Designing an antibody against an Actinomadura HEAT repeat protein

The target is a HEAT repeat domain-containing protein from Actinomadura, possibly just one domain of it. The site is mostly helical, with leucines and aromatic residues set among acidic side chains.

Target sequence: MREHADAYAGELIGEFAAEADDGLRCLLLELIAEARAPEALGVFRDQLESPDESLRFWAVRGLEMLDSREAEQVLERAREDGWIA

Starting antibody Fv: VH: EVQLVESGAEVKKPGASVKVSCKASGYTFRYYSIHWVRQAPGQRLEWMGWIFPRIGMPKYSQKFQDRVTITRDTSASTAYMELSSLRSEDTAIYYCARQDLISRRSGPFSYVTALEYWGQGTLVTVSS VL: QSALTQPASVSGSPGQSITISCTGTSSDVGRYNLISWFQQHPGKAPKLMLYDVSKRASGVSSRFSGSKSGNTASLTISGLQAEDEADYYCSSQQSVMVWVFGGGTKLTVL

Predicted structure:
């Protein structure tokens, strides 16, 4: 893979799930967002409620970058529930 | 102490390939990304690409993406940069540098990156 | 190109202060504080001086300071010394993976 992180999305998601350090989790979530892989939707959705401002930021960006109907619905629900602006 | 030691100088002909190694020591290799940056004589620093050793994921500069391959060997704590179809303008010093993910920032960013540790540089000369 | 612009050269006398500018765009220098400065003496690898706009790397003299306003980052060296004569590069990240360097500034100490 020369151009995109999408071929690595599954590995990135797995590493994120196993990572305890918030700094490394934020880096991994940013890389997951760059992958633009639909399978990351659940990961982003779960992080919208994180107490960590940076994880919430990359969750929103990741959903925006997916640019799918499902991702838009997740964002709209999060706005209605007050998790994001 | 963190050290990055690169392979020795190389002389190549146009059309050949070169593979430069960067052996890391003094830290947990798989946790820190490695950048490759080159500098032709009298020219500016030029970013070539990056690798995340934890999973082996690379990213390349658009200028080099057709000719560069960046890899790693986790068991050897070593990163590699291979540049193919060499031309005379590829004559340069090739550096590896460790991306430090060392401090958290307030706000939306979770980290501050720095390139504090550099290899000594590998001179690659391409001549006919 | 137009990514990060630095003056080709600057000069100063021992004891004076000088400032080196690094101008980018609203999508790099103006967007994030992921700005670094490197010093490079002839034949040597670049040495990190500042990161995150203004934080000094380990062992770097407090004579080196950094700032940013709008799309321009600045490196200021006070109390110039002969050893400060070198090339200086700024850098900005557009993402965690993608770096851009300035064209470099040759500092001469007269």
């Amino acid at each position: 893979m020369r151009e995109h992180a999408d071929a690595y999305a599954g590995e990135l998601i797995g590493e994120f799930a196993a990572e305890a350090d918030d700094g490394l989790r934020c880096l991994l979530l940013e890389l997951i967002a760059e992958a633009r892989a639909p399978e990351a939707l659940g990961v982003f959705r779960d992080q919208l409620e994180s107490p960590d401002e940076s994880l919430r930021f990359w969750a929103v960006r990741g959903l925006e970058m997916l640019d799918s109907r499902e991702a838009e619905q997740v964002l709209e629900r999060a706005r209605e529930d007050g998790w994001i602006a | 102490e963190v050290q990055l030691v690169e392979s020795g100088a190389e002389v190549k002909k146009p059309g050949a390939s070169v593979k430069v190694s960067c052996k890391a020591s003094g830290y947990t290799f798989r946790y820190y990304s490695i950048h490759w940056v080159r500098q032709a004589p009298g020219q500016r620093l030029e970013w070539m690409g990056w690798i995340f050793p934890r999973i082996g994921m690379p990213k390349y500069s658009q200028k080099f993406q057709d000719r560069v391959t960046i890899t790693r060997d986790t068991s050897a704590s070593t990163a590699y940069m291979e540049l193919s179809s060499l031309r005379s303008e590829d004559t340069a010093i090739y550096y590896c540098a460790r991306q430090d993910l060392i401090s958290r920032r307030s706000g939306p960013f979770s980290y501050v990156t720095a390139l504090e540790y550099w290899g000594q540089g590998t001179l690659v000369t391409v001549s006919s | 190109q137009s990514a990060l612009t630095q003056p080709a050269s600057v000069s100063g006398s021992p004891g004076q202060s000088i400032t080196i500018s690094c101008t980018g765009t609203s999508s790099d220098v103006g967007r994030y504080n992921l700005i670094s400065w490197f010093q490079q003496h002839p034949g040597k690898a670049p040495k990190l001086m500042l990161y995150d706009v203004s934080k000094r790397a380990s062992g770097v003299s407090s004579r080196f300071s950094g700032s940013k306003s709008g799309n321009t980052a600045s490196l200021t060296i006070s109390g110039l010394q002969a050893e400060d004569e070198a090339d200086y590069y700024c850098s900005s990240q557009q993402s965690v993976m993608v770096w851009v360097f300035g064209g470099g500034t040759k500092l001469t100490v007269l």

None of these antibodies has been made or tested, so all structures and outcomes are predictions. Numbering runs sequentially along each chain. Each trial modifies the best design so far, called the reference, and is compared with it.

The first trial, heavy-chain S110E, replaces a CDR-H3 serine that makes a backbone hydrogen bond with target Ser54. It ranks worse. Glutamate only grazes Ser54, suggesting that it fits this spot less well than the small serine.

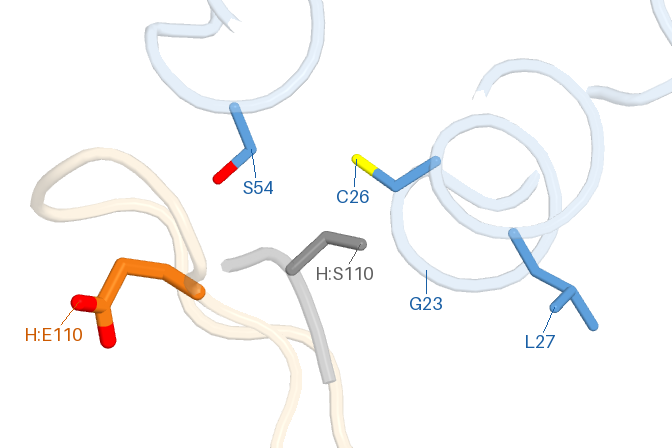
Heavy-chain S110E, with the old side chain gray, the new one orange, and target Gly23, Cys26, Leu27 and Ser54 blue. Only one of the repeated predictions is pictured each time, with dashes for its possible hydrogen bonds; some don't hold up in repeat predictions, and the text doesn't count them.

Next comes heavy-chain F52V/G56F/G107Q. Phe52 rests against target Leu28 and Leu31, Gly56 brushes target Tyr8, and Gly107 has a backbone hydrogen bond with target Ser54. The variant ranks far worse. It cannot be placed reliably on the target, so its contacts offer no explanation.

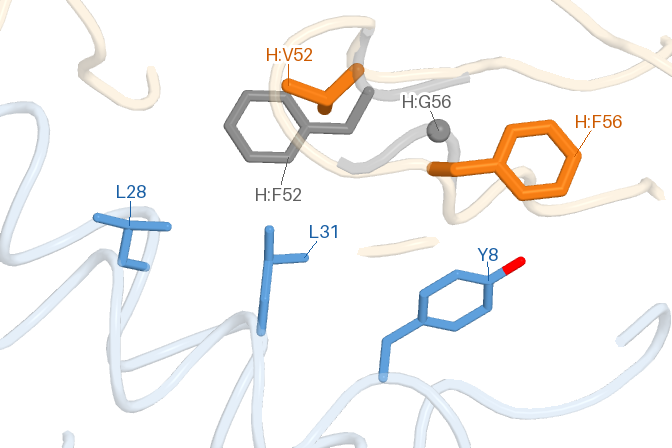
Heavy-chain F52V/G56F overlaid on the earlier pose, with target Tyr8, Leu28 and Leu31.

Heavy-chain F52I changes only the phenylalanine facing target Leu28 and Leu31. This ranks worse. Isoleucine keeps Leu31 but loses Leu28, probably because it lacks the ring's reach.

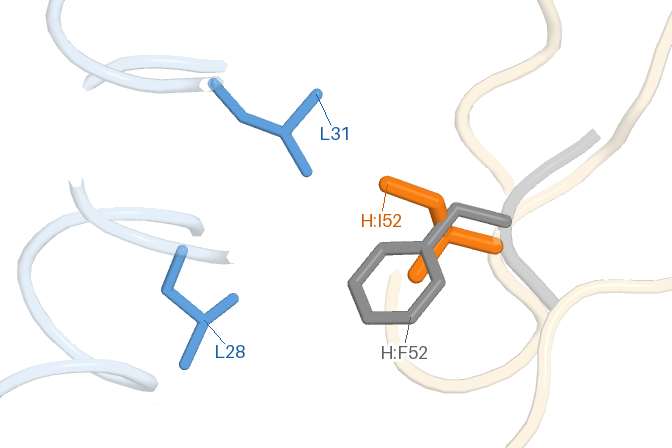
Heavy-chain F52I with target Leu28 and Leu31.

Heavy-chain S33F alters a CDR-H1 serine with no consistent target contact. It ranks better and becomes the reference. The new ring meets target Leu27 and Leu31, plausibly covering hydrophobic surface that serine leaves open. Nearby, light-chain Val96 trades target Leu27 for Leu31 and Glu34.

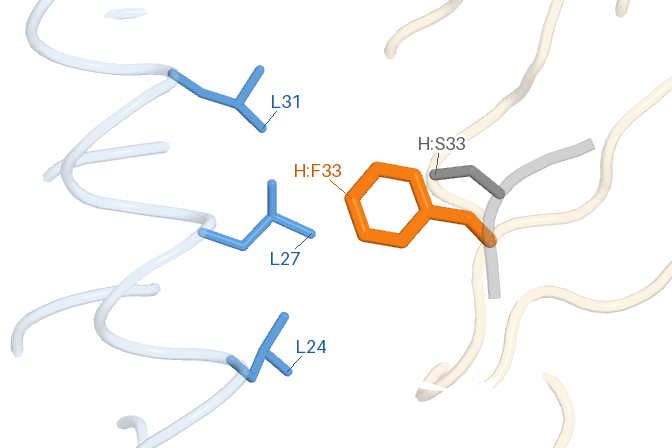
Heavy-chain S33F with target Leu24, Leu27 and Leu31.

In heavy-chain P108M/S110L/Y111I, the outgoing proline touches target Phe57, the serine hydrogen-bonds to target Ser54, and the tyrosine covers target Gly23, Cys26 and Leu27. The result ranks far worse. Met108 finds no lasting partner, Leu110 meets target Trp58, and Ile111 retains only Cys26. New contacts elsewhere in the loop apparently cannot offset these losses.

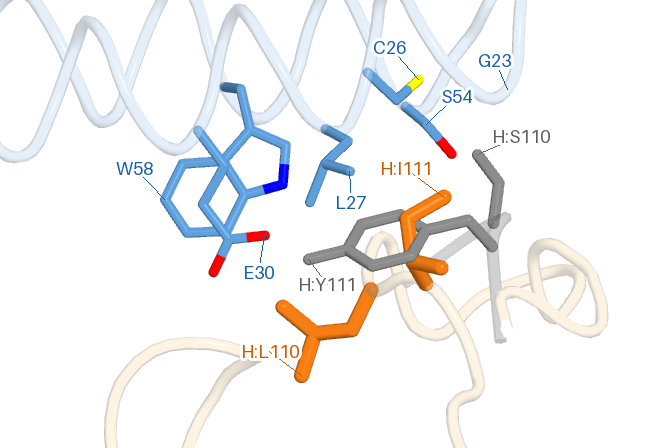
Heavy-chain S110L/Y111I with target Gly23, Cys26, Leu27, Ser54 and Trp58.

Light-chain M97Y swaps a CDR-L3 methionine lying against target Leu27. The design ranks worse. Tyrosine contacts target Leu31 and hydrogen-bonds to target Glu34, but light-chain Val96 loses both partners, so the ring may simply displace its neighbour.

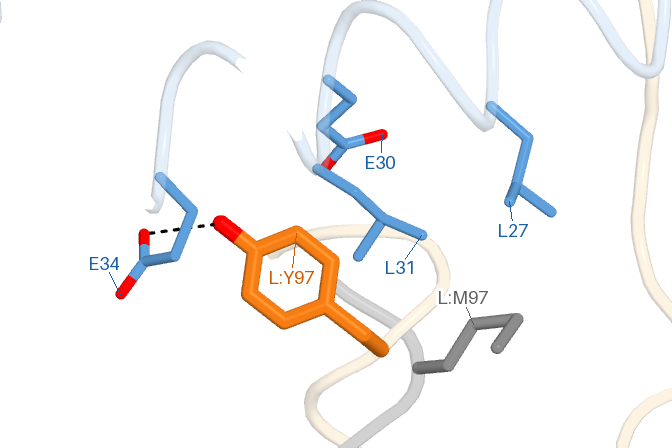
Light-chain M97Y with target Leu27, Glu30, Leu31 and Glu34.

Another trial combines heavy-chain F52M/P108D with light-chain V96N. Phe52 touches target Leu28, Pro108 target Phe57, and Val96 target Glu30, Leu31 and Glu34. Together they rank worse. The pose moves, and Met52 reaches both leucines, but Asp108 disengages and Asn96 only skims Glu34. The polar replacements may cost more than methionine adds.

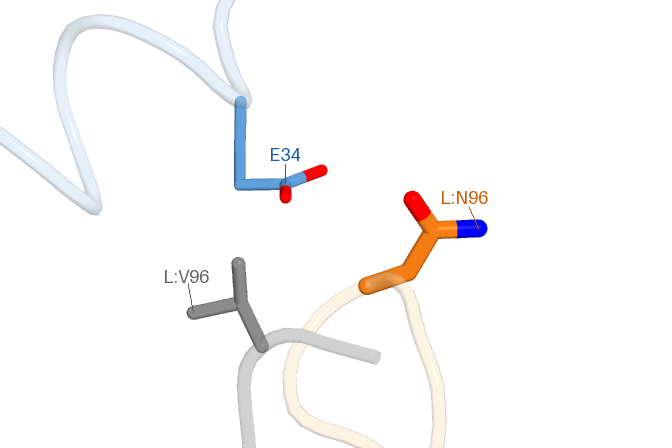
Light-chain V96N with target Glu34, the old binder overlaid on the new pose.

Light-chain W99Q replaces a CDR-L3 tryptophan that has no regular contact with the target. The variant ranks better and is the new reference. Glutamine has none either, but light-chain Val96 regains a backbone hydrogen bond with target Glu30. The benefit may be indirect, with less bulk letting the loop settle.

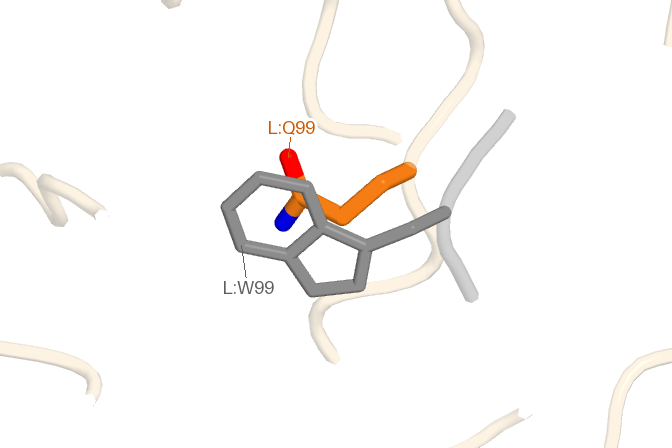
Light-chain W99Q, with no target residue near enough to draw.

Light-chain S95P changes a serine in marginal contact with target Glu30 and Glu34. It ranks about the same and is not kept. Proline merely brushes those residues and target Trp58, consistent with a peripheral position.

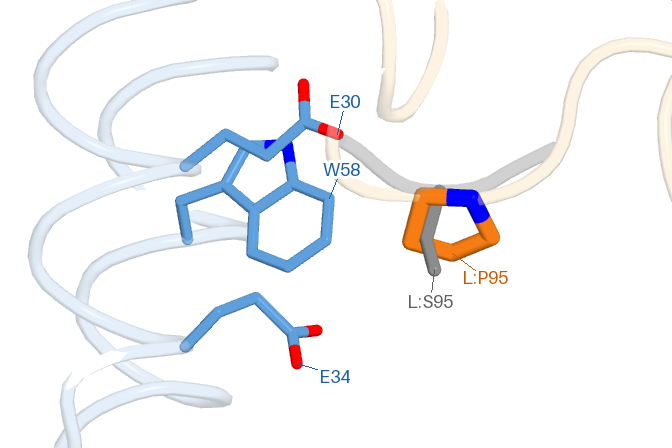
Light-chain S95P with target Glu30, Glu34 and Trp58.

In CDR-H2, heavy-chain I55T replaces an isoleucine nestled among target Tyr8, Glu11, Leu12 and Glu15. Threonine ranks worse. It loses Leu12 and hardly reaches the others, and is probably too small and polar for this helix face.

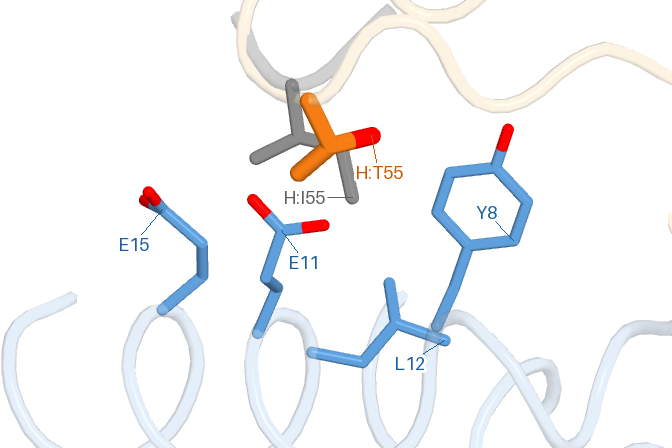
Heavy-chain I55T with target Tyr8, Glu11, Leu12 and Glu15.

Heavy-chain I55L/P58R/P108D changes that same isoleucine and two prolines, which touch target Tyr8 and Phe57 respectively. This combination ranks far worse. Leu55 holds only target Leu12 and Glu15, Arg58 turns to target Met1, and Asp108 has no stable partner. Disturbing two loops at once is a likely cause, though no single change can be blamed.

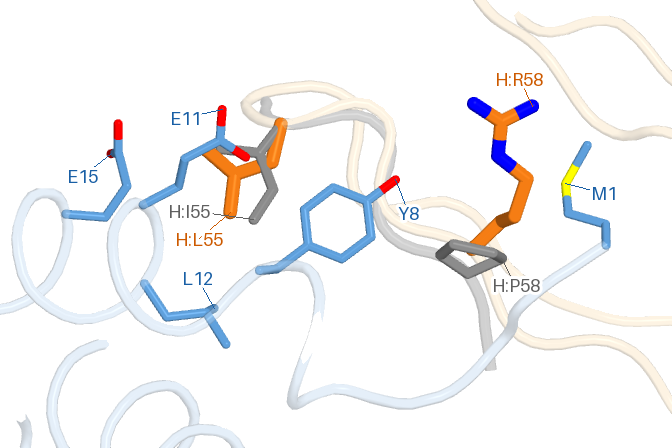
Heavy-chain I55L/P58R with target Met1, Tyr8, Leu12 and Glu15.

Heavy-chain K59Y/P108S is paired with light-chain S95N. Lys59 forms a salt bridge with target Glu3, Pro108 engages target Ser54 and Phe57, and Ser95 skirts target Glu30 and Glu34. The set ranks worse. The salt bridge disappears, Ser108 and Asn95 make no lasting contact, and heavy-chain Gly107, Ser110 and Tyr111 lose hydrogen bonds. These losses seem to outweigh new contacts from heavy-chain Phe109.

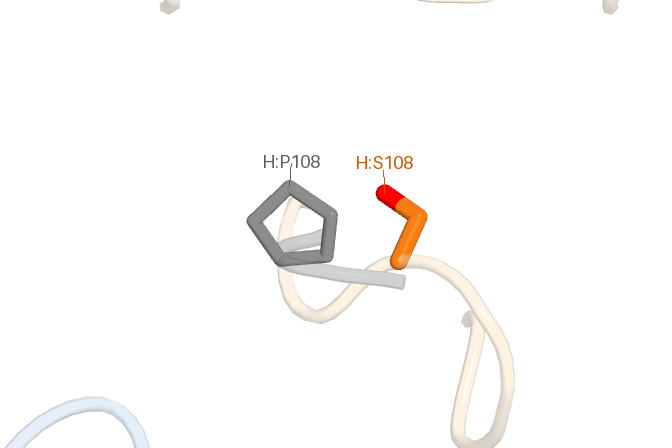
Heavy-chain P108S, the old binder overlaid on the new pose, with no target residue near enough to draw.

The next trial joins heavy-chain I55L/F109S to light-chain V96K. Ile55 lies on the target's Tyr8 helix, Phe109 engages target Ser54 and Trp58, and Val96 meets target Glu30, Leu31 and Glu34. It ranks worse than the reference. Leu55 preserves its contacts this time, but Ser109 makes only glancing ones, and Lys96 gives up Glu30 and Leu31 while forming a salt bridge with Glu34. The charge pair appears to be a poor trade for the lost packing.

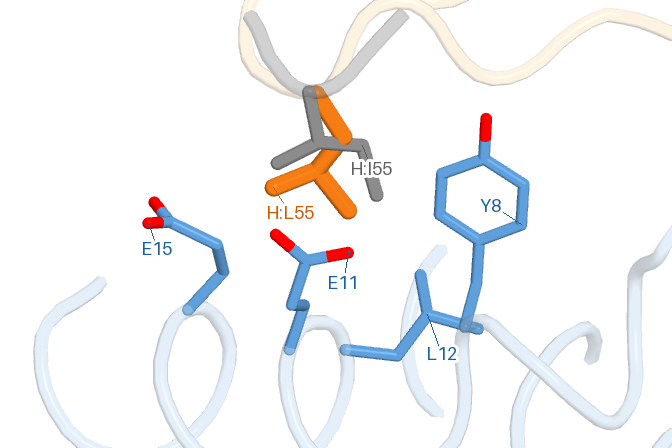
Heavy-chain I55L with target Tyr8, Glu11, Leu12 and Glu15.

Heavy-chain F52Q puts an amide in place of the ring touching target Leu28. The design ranks far worse, and no dependable binding arrangement emerges. Taken with F52I, this suggests that the position needs both hydrophobic character and reach.

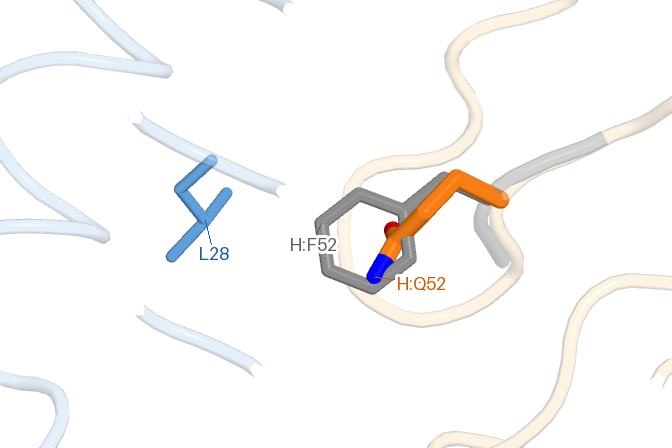
Heavy-chain F52Q with target Leu28.

Heavy-chain M57F/L101R/Y111L spans two loops. Met57 contacts target Ala5, Tyr8 and Leu12, Leu101 contacts target Leu24 and Leu27, and Tyr111 covers target Gly23, Cys26 and Leu27 while hydrogen-bonding to Glu30. The variant ranks far worse. Phe57 keeps methionine's partners and adds target Leu31, but Arg101 and Leu111 both disengage, making the CDR-H3 changes the likelier cause.

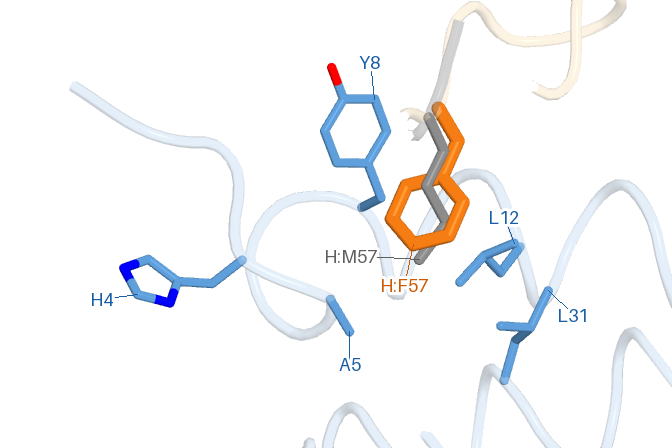
Heavy-chain M57F with target Ala5, Tyr8, Leu12 and Leu31.

Heavy-chain Q99L/D100E/L101I rewrites the start of CDR-H3, where Gln99 grazes target Leu27, Asp100 has no consistent target partner, and Leu101 sits on target Leu24 and Leu27. This ranks better, and all three changes enter the reference. Ile101 keeps both leucines and adds target Gly23, while the other two positions remain largely uninvolved. Closer hydrophobic fit may help, but the changes are not tested separately.

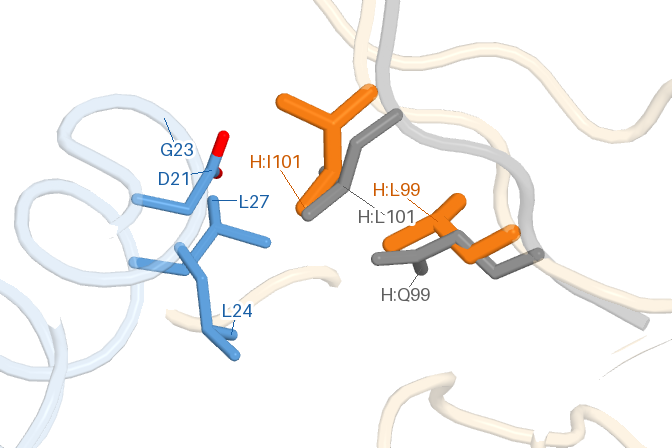
Heavy-chain Q99L/L101I with target Asp21, Gly23, Leu24 and Leu27.

Light-chain S95A revisits the serine beside target Glu30 and Glu34. It ranks roughly level with the reference, which stays in place. Alanine makes the same faint contacts, so the hydroxyl seems to contribute little.

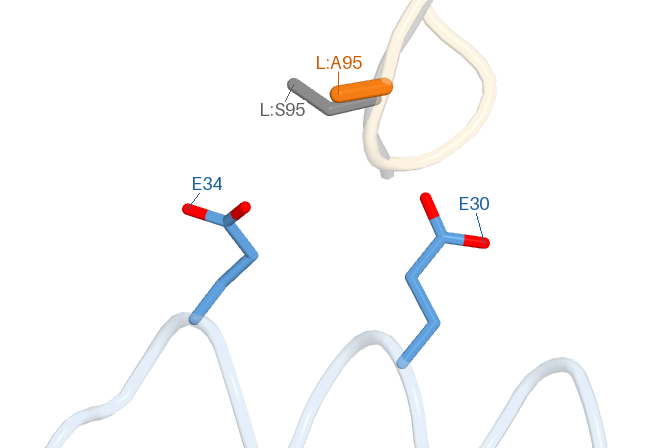
Light-chain S95A with target Glu30 and Glu34.

The best design carries heavy-chain S33F/Q99L/D100E/L101I and light-chain W99Q. It ranks far better than the start, and its interface is predicted with confidence.

Final sequence: VH: EVQLVESGAEVKKPGASVKVSCKASGYTFRYYFIHWVRQAPGQRLEWMGWIFPRIGMPKYSQKFQDRVTITRDTSASTAYMELSSLRSEDTAIYYCARLEIISRRSGPFSYVTALEYWGQGTLVTVSS VL: QSALTQPASVSGSPGQSITISCTGTSSDVGRYNLISWFQQHPGKAPKLMLYDVSKRASGVSSRFSGSKSGNTASLTISGLQAEDEADYYCSSQQSVMVQVFGGGTKLTVL

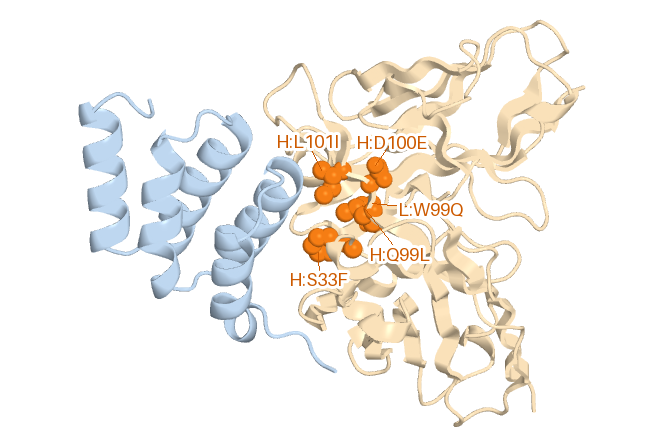
The final complex, with the target pale blue, the binder pale orange and the changed side chains as orange spheres.

The predictions favor well-fitted hydrophobic cover for the target's central leucines. Aromatic heavy-chain Phe33, Trp50 and Phe52 cover target Leu27, Leu28 and Leu31, supported by heavy-chain Ile101 and light-chain Val96 and Met97. Nonpolar heavy-chain Ile55, Met57 and Pro58 suit the target's Tyr8 helix.

Around that core, they favor basic heavy-chain Arg54 facing target Glu15 and Glu19, and Lys59 facing target Glu3. In CDR-H3, small, polar Ser110 hydrogen-bonds to target Asp52 and Ser54, flanked by aromatic Phe109 and Tyr111. Light-chain position 99 prefers glutamine to tryptophan, while position 95 tolerates alanine or proline.

They argue against smaller or polar residues at heavy-chain positions 52 and 55, glutamate at heavy-chain 110, and tyrosine at light-chain 97. Every variant replacing heavy-chain Pro108 or Tyr111 also ranks worse, though always alongside other changes. Even on this acidic target, a new salt bridge is not predicted to make up for lost hydrophobic packing.